# Exploring a minibinder against 3-hydroxyanthranilate 3,4-dioxygenase

The target, 3-hydroxyanthranilate 3,4-dioxygenase from Pseudomonadota: MQLQYGMPLNLLDWAERNKGELKPPVCNAAIWPDGNYIINMVGGPNTRTDFHDNPTEEIFYQIKGNAYINVWDRGRFERIDLREGDVFLLPAHVIHSPQRPEPGLCFLVEQPRPPGAHDSLHWYCPVCAGEIWHISKQLESLVDDLPKAYQAFYAIGEEGRRCKHCGTVHPGKDYAAWHDMHLRAQH

The starting 92-residue minibinder: MKLNYSKEELELLTVAAWNEYFESEDYDEAMDYYMLTRKLRKAYRKRFGDTASTDQEFVNKYREKYKPLLSDPAIRRLVRRLKDQVRAEMLQ

Predicted complex (target, then binder):
Amino acid sequence: MQLQYGMPLNLLDWAERNKGELKPPVCNAAIWPDGNYIINMVGGPNTRTDFHDNPTEEIFYQIKGNAYINVWDRGRFERIDLREGDVFLLPAHVIHSPQRPEPGLCFLVEQPRPPGAHDSLHWYCPVCAGEIWHISKQLESLVDDLPKAYQAFYAIGEEGRRCKHCGTVHPGKDYAAWHDMHLRAQH
Amino acid sequence: MKLNYSKEELELLTVAAWNEYFESEDYDEAMDYYMLTRKLRKAYRKRFGDTASTDQEFVNKYREKYKPLLSDPAIRRLVRRLKDQVRAEMLQ
């Protein structure tokens, strides 16, 4: 019997064979890149300041270690913990930013995008939650298109990263700074 | 970016770029080598075909064949030059 995507595989064995894909700065790889579903293993550590609006659902299964998801909802940030062993179905269009401060493994499934659907990346002020910048894109290749979007934000400079509402300068790709600013603002 | 290398040269360069990616401690530099690895493998796949699912599986297939050359300063310098070209193209 010749199955298009091969026989069943063990996820932990796969992660070991592909551990170079699962370390910083990349921290993820498609398990079946030619399949219809988008099925990735996600490693760590990896933290990020962009928030993603995915037009499709995402399934998170946290196989090893703990992570969390920052959610932006109507001008506020919320946190959803992903503890080891948790399974979570994220609805479409919930604006989210997964944070993986420690090594770990997450099995992540996304749907293929319907024709004409757009993904968007957003950067929000850590102090007032106002939007600083966004980019919206009809993705042809996640691997090729998303890095260009991140680099576009990082290139707009300090004044481009200044919040129009409160004057805070967004720290770009520095999540530790972003998080520290956010925590201080909660007082 | 021009990648008109022979089959064996693309195999070597892909393995060498992956090795620089894997060993790099600087996040931005590692990302540049990762993107180079992917460009080299895409060029290889287009001309010669390839069934590996990930870049690491490709590298695992060819690592032993090219292992003696991975520390060659000339190879490392070429890979670094190509990595710098990838970075320059991303900034356009």

The site centers on target residues Asn18 to Val26, where a helix runs into a loop containing Pro24 and Pro25. The target's Pro33, Val143 and Lys173 lie around it. The binder meets this surface with three helices and a loop.

All structures here are computer-generated, and binding outcomes are predicted from them rather than measured. Each step mutates the incumbent, the best design so far, and is compared with it.

## Step 1: E57L

Does E57L make the modelled binding weaker?

Prediction: Yes, much weaker. The binder's Glu57, in helix 3, only grazes target Trp14 and Asn18, yet with leucine the binder has no convincing placement. The site may prefer a polar group here, though such light contacts hardly explain so large a drop.

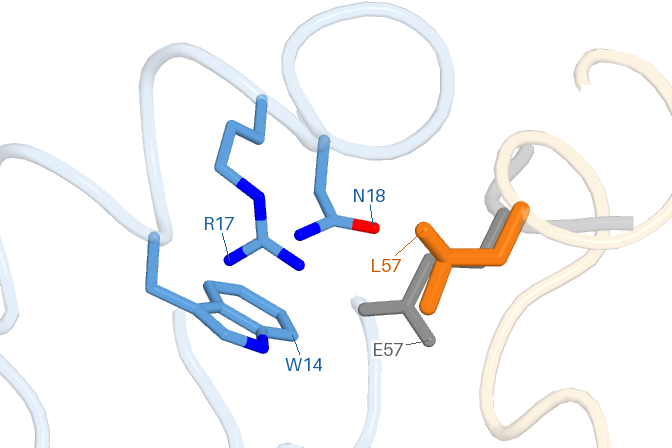
E57L near target Trp14, Arg17 and Asn18, with the old side chain gray, the new one orange and target residues blue. Dashes in these pictures mark polar contacts in a single prediction; a bond that most other predictions lack is treated as absent in the text.

## Step 2: Y27W and E57Q

Is it fair to say that Y27W with E57Q outperforms the incumbent?

Prediction: No, it falls far short. The binder's Tyr27, in helix 2, rests against target Pro24 and Pro25. Tryptophan enlarges that ring, while Gln57 removes a charge beside target Asn18. No reliable pose emerges, and either mutation could be responsible.

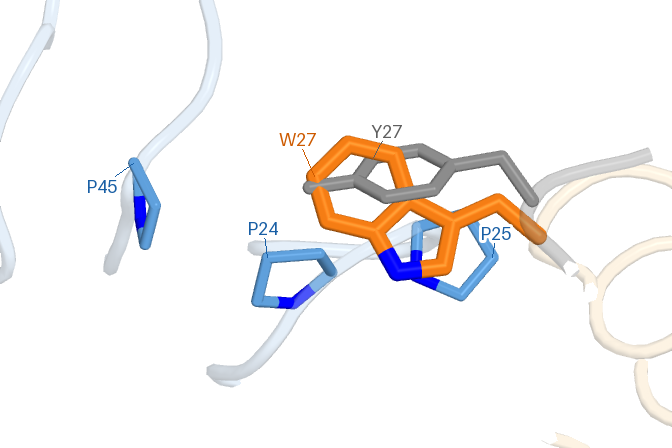
Y27W with target Pro24, Pro25 and Pro45.

## Step 3: Y27Q

With Y27Q, is the computed binding tightened or loosened?

Prediction: Tightened, by the look of it. Glutamine only brushes target Pro24 and Pro25, where tyrosine lies against both. Less contact does not explain a gain, but an aromatic ring appears unnecessary here. Y27Q is carried forward as the new incumbent.

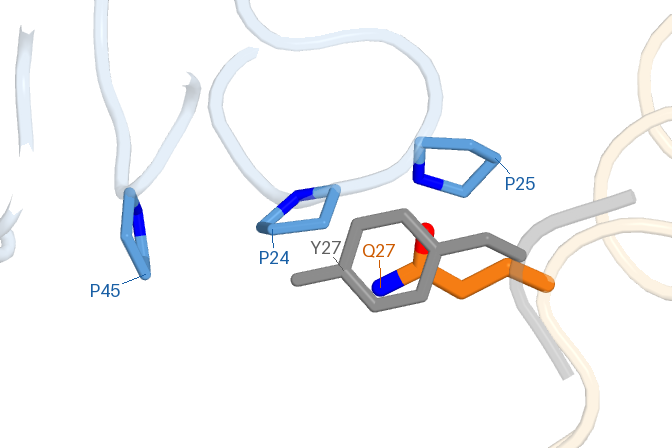
Y27Q with target Pro24, Pro25 and Pro45.

## Step 4: L69Y

Is L69Y a mutation I'd regret ordering?

Prediction: Probably, as binding gets worse. Neither leucine nor tyrosine at this helix 3 position keeps up any contact with the target. The interface offers no explanation, though the larger ring might disturb the binder's own packing.

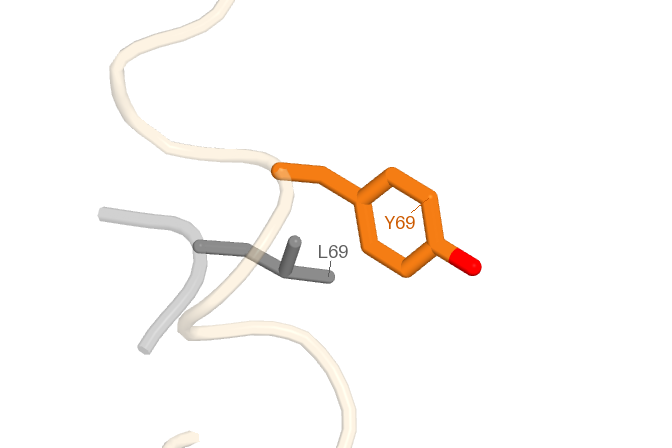
L69Y, with no target residue near enough to draw.

## Step 5: Y34E and S53N

Do Y34E and S53N together weaken the predicted binding?

Prediction: Yes, greatly. The binder's Tyr34, in helix 2, hydrogen-bonds to target Glu21 and leans on Val26, while its loop residue Ser53 touches target Pro33. The variant cannot be placed with confidence. Trading a ring for a negative charge beside Glu21 is a plausible cause, but Asn53 may contribute.

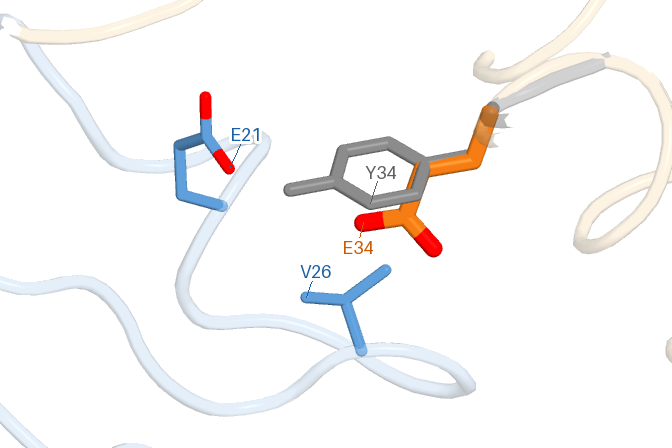
Y34E, laid onto the earlier design's pose, with target Glu21 and Val26.

## Step 6: Y21F and Q27D

Does the variant with Y21F and Q27D outperform the incumbent?

Prediction: No, it trails by a wide margin. Without the hydroxyl of Tyr21, in helix 1, the binder loses a hydrogen bond to the backbone of target Gly20, and Phe21 also loses touch with Lys23. Asp27 settles against target Pro25.

Elsewhere, binder Gln56 and Glu57 lose hydrogen bonds to target Glu21 and Asn18, respectively. The missing hydroxyl is a suspect, though its effect is not isolated.

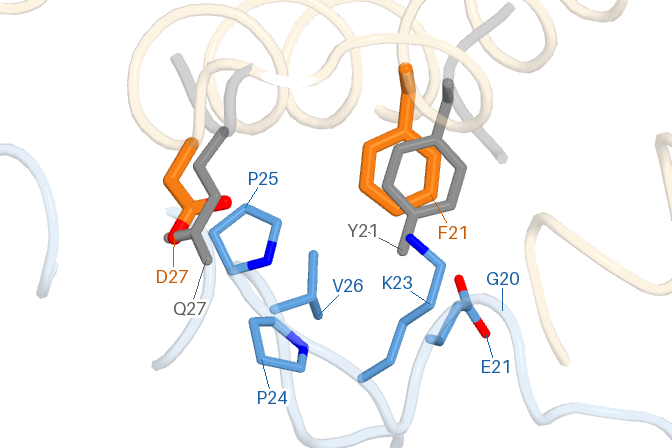
Y21F and Q27D with target Gly20, Glu21 and Lys23 through Val26.

## Step 7: T54E

Does T54E tighten or loosen the modelled binding?

Prediction: It loosens it sharply. The binder's Thr54, in the loop before helix 3, hydrogen-bonds to target Asn18 and nestles against Glu21. Glutamate leaves no dependable pose. A longer side chain probably fits this spot poorly, and its charge may also repel Glu21.

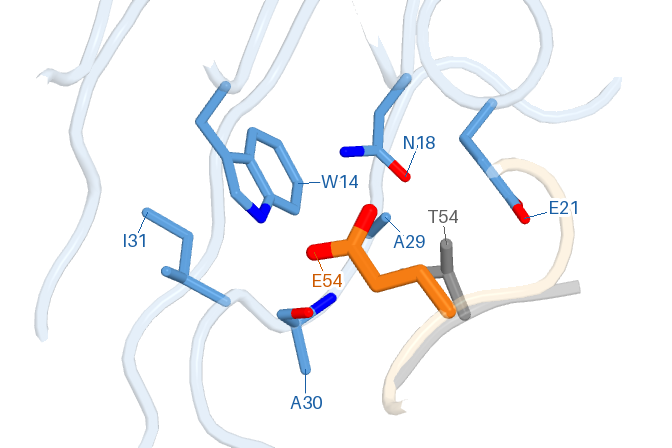
T54E, laid onto the earlier design's pose, with target Trp14, Asn18, Glu21 and Ala29 through Ile31.

## Step 8: Y34F and S53Y

Would I regret ordering Y34F with S53Y?

Prediction: Probably, since binding declines. The binder's Phe34 lies against target Glu21 and Val26 but cannot make tyrosine's hydrogen bond to Glu21. Tyr53 touches target Pro33, as serine does, with no new partner. The lost bond may account for the decline, although the bulk at position 53 could too.

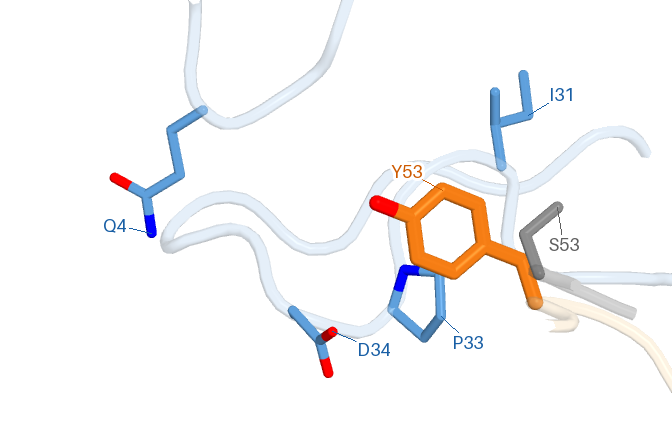
S53Y with target Gln4, Ile31, Pro33 and Asp34.

## Step 9: F22I and T54I

Do F22I and T54I make for a weaker predicted binder?

Prediction: Yes, far weaker. The binder's Phe22, in helix 1, covers target Gly20 and Lys23, and isoleucine removes its flat ring. Ile54 keeps threonine's branching but lacks the hydroxyl for bonding to target Asn18. The pose becomes uncertain. This fits a need for a small polar residue at 54, without clearing F22I.

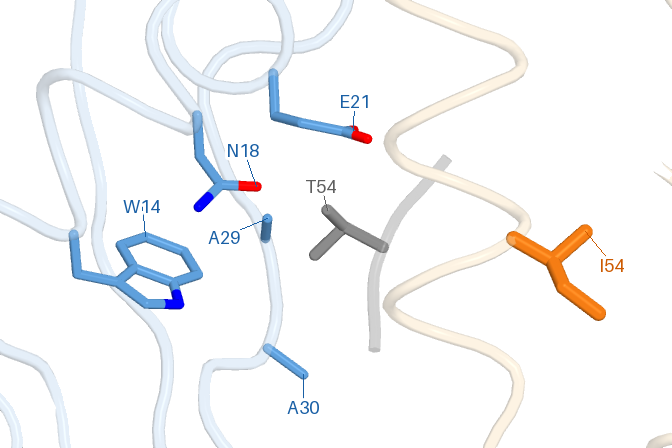
T54I, laid onto the earlier design's pose, with target Trp14, Asn18, Glu21, Ala29 and Ala30.

## Step 10: K46R and D55Y

Is it fair to say that K46R with D55Y beats the incumbent?

Prediction: No, it does much worse. Binder position 46, in helix 2, has no lasting target contact with either side chain. In helix 3, Tyr55 retains the backbone hydrogen bond to target Glu21 and replaces aspartate's like-charge encounter with packing.

That sounds helpful, and binder Arg38 gains a hydrogen bond to target Ser141. However, binder Glu57 loses its bond to target Asn18. These contacts leave the size of the drop unexplained.

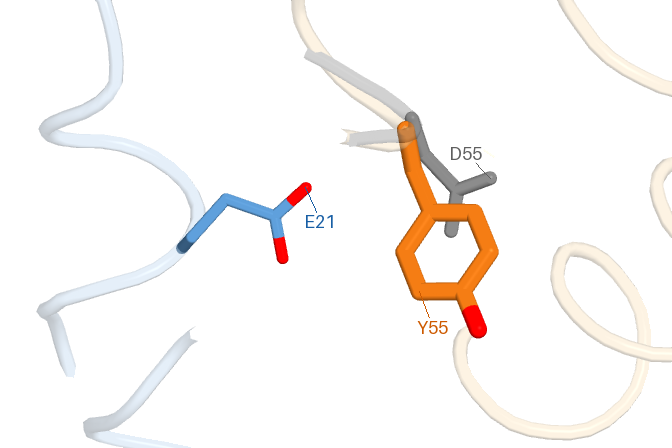
D55Y beside target Glu21.

## Step 11: D55E and S71E

With D55E and S71E, is the computed binding tighter or looser?

Prediction: Tighter, it appears. The binder's Glu55 keeps both the backbone bond and the negative charge near target Glu21. Loop position 71 makes no stable target contact before or after.

New packing appears elsewhere, between binder Tyr34 and target Glu21, and between binder Met35 and target Asp144. Helix 2 may sit more snugly, but neither mutation can take sole credit. Both join Y27Q in the new incumbent.

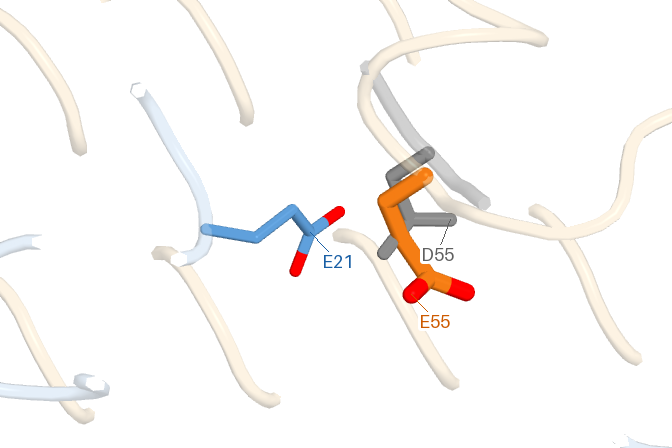
D55E beside target Glu21.

## Step 12: M31R and M35K

Are M31R and M35K mutations I'd regret ordering?

Prediction: Probably, because binding suffers. In helix 2, the binder's Met31 lies across target Pro25 and Val26, and Met35 meets target Val143 and Asp144. Arg31 keeps only Pro25, while Lys35 finds no steady partner, even with Asp144 available. These largely greasy surfaces seem to suit methionine better than charged side chains.

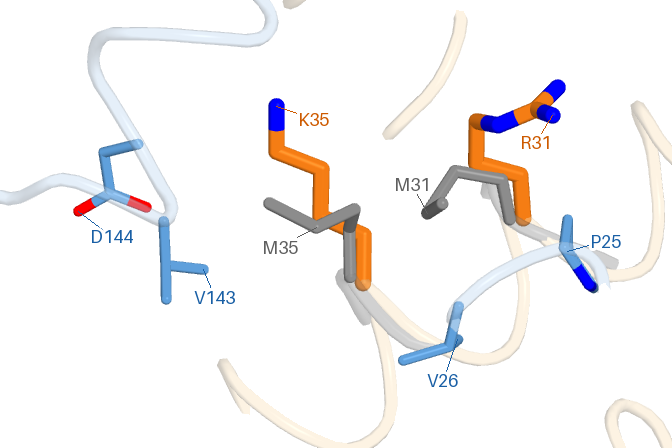
M31R and M35K with target Pro25, Val26, Val143 and Asp144.

## Step 13: Y21H and E57I

Do Y21H and E57I weaken the modelled binding?

Prediction: Yes, severely. The binder's shorter His21 loses the hydrogen bond to target Gly20 and only skims Gly20, Pro25 and Val26. Ile57 cannot make glutamate's bond to target Asn18, and merely brushes it and Arg17. Binder Gln56 also loses its bond to the backbone of target Lys19. The polar network seems to unravel, through either mutation or both.

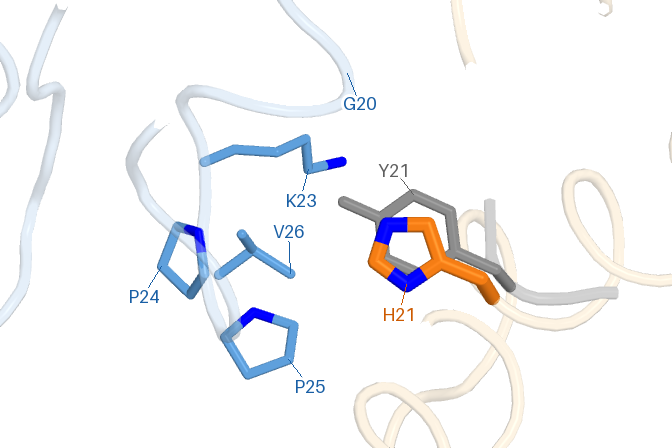
Y21H with target Gly20 and Lys23 through Val26.

## Step 14: Y21R and D28E

Does the Y21R and D28E variant outperform the incumbent?

Prediction: No, it underperforms. The binder's Arg21 hydrogen-bonds to the backbone of target Gly20, Lys23 and Pro24, but gives up tyrosine's packing against Lys23 and Val26. In helix 2, Glu28 preserves aspartate's salt bridge to target Lys173.

Binder Phe22 also loses contact with target Lys23, while binder Tyr34 and Met90 gain contacts elsewhere. Extra hydrogen bonds may not make up for the ring, though D28E could share the cost.

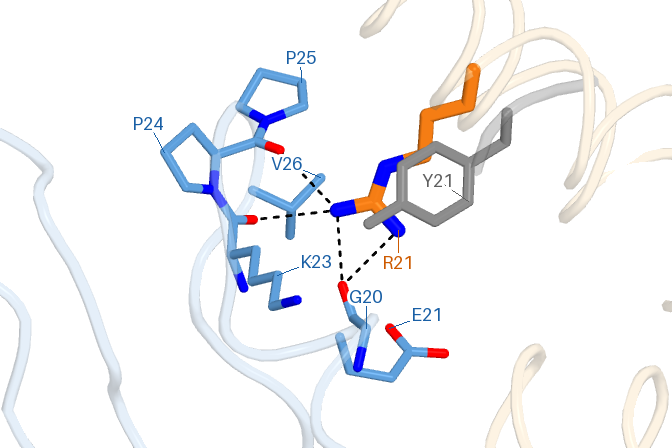
Y21R with target Gly20, Glu21 and Lys23 through Val26.

## Step 15: E55R

Does E55R tighten or loosen the computed binding?

Prediction: It loosens it, by the look of it. The binder's Arg55 keeps the backbone bond to target Glu21 and turns a like-charge pairing into a salt bridge. But binder Tyr34 loses its hydrogen bond and packing with Glu21, and binder Tyr21 loses its bond to target Gly20. Despite new contacts with target Pro25 and Ser141, the bridge seems to cost more than it brings.

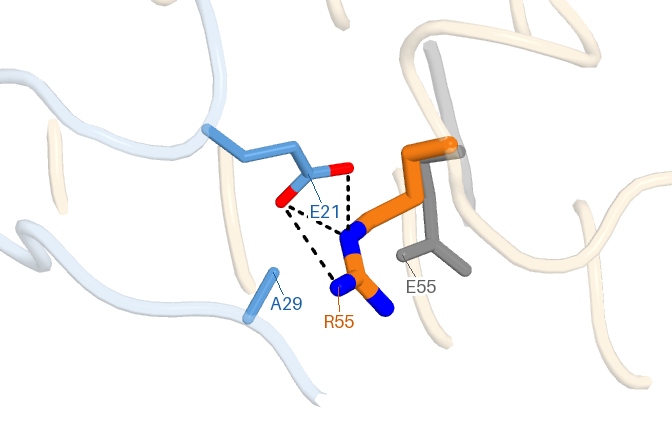
E55R with target Glu21 and Ala29.

## Step 16: M31L

Is M31L something I'd regret ordering?

Prediction: Not really, as binding is about the same. The binder's Leu31 still rests on target Pro25, though it no longer reaches Val26. A nonpolar side chain against the proline appears sufficient. The incumbent keeps methionine.

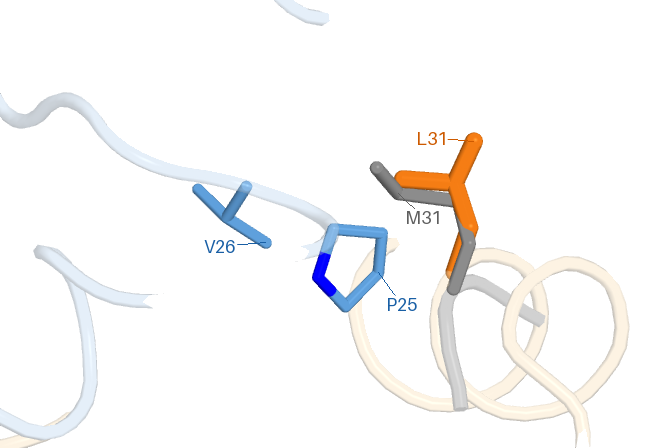
M31L with target Pro25 and Val26.

## The final design

The best design comes from step 11 and carries Y27Q, D55E and S71E. It has a confidently modelled interface and is predicted to bind far better than the start.

Its sequence: MKLNYSKEELELLTVAAWNEYFESEDQDEAMDYYMLTRKLRKAYRKRFGDTASTEQEFVNKYREKYKPLLEDPAIRRLVRRLKDQVRAEMLQ

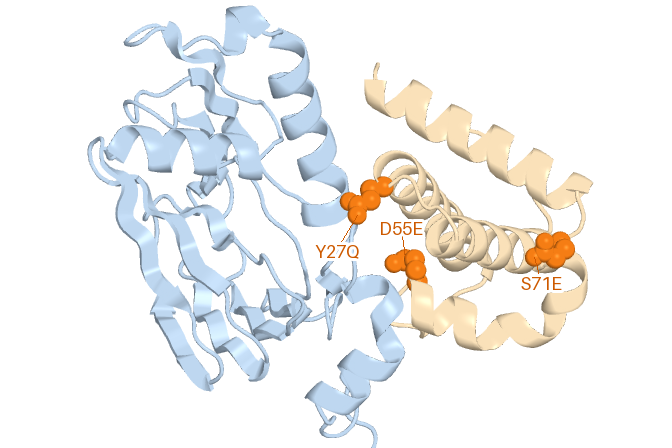
The final complex, with the target pale blue, the binder pale orange and side chains that differ from the start as orange spheres.

## What this target wants

The predictions favor a hydrogen-bond network around target Asn18 to Glu21. On the binder, that means a small polar Thr54 and a Glu57 facing Asn18, with Gln56, never mutated, bonding to the target backbone. They also favor tyrosines at binder positions 21 and 34, each combining ring packing with a hydrogen bond, although both were only replaced alongside other mutations.

Around this core, the modelled binder uses Trp18 and Phe22 against the target's helix end, methionine or leucine at 31 against target Pro25, and Met35 against target Val143. Salt bridges join binder Asp28 to target Lys173 and binder Arg38 to target Asp144. Glutamine is preferred to tyrosine at binder position 27.

The predictions argue against hydrophobic residues at binder position 57, larger residues at 54, and positive charges at 31 and 35 together. They also favor leaving binder position 55 acidic despite nearby target Glu21, since the variants that remove this apparent clash lose hydrogen bonds elsewhere.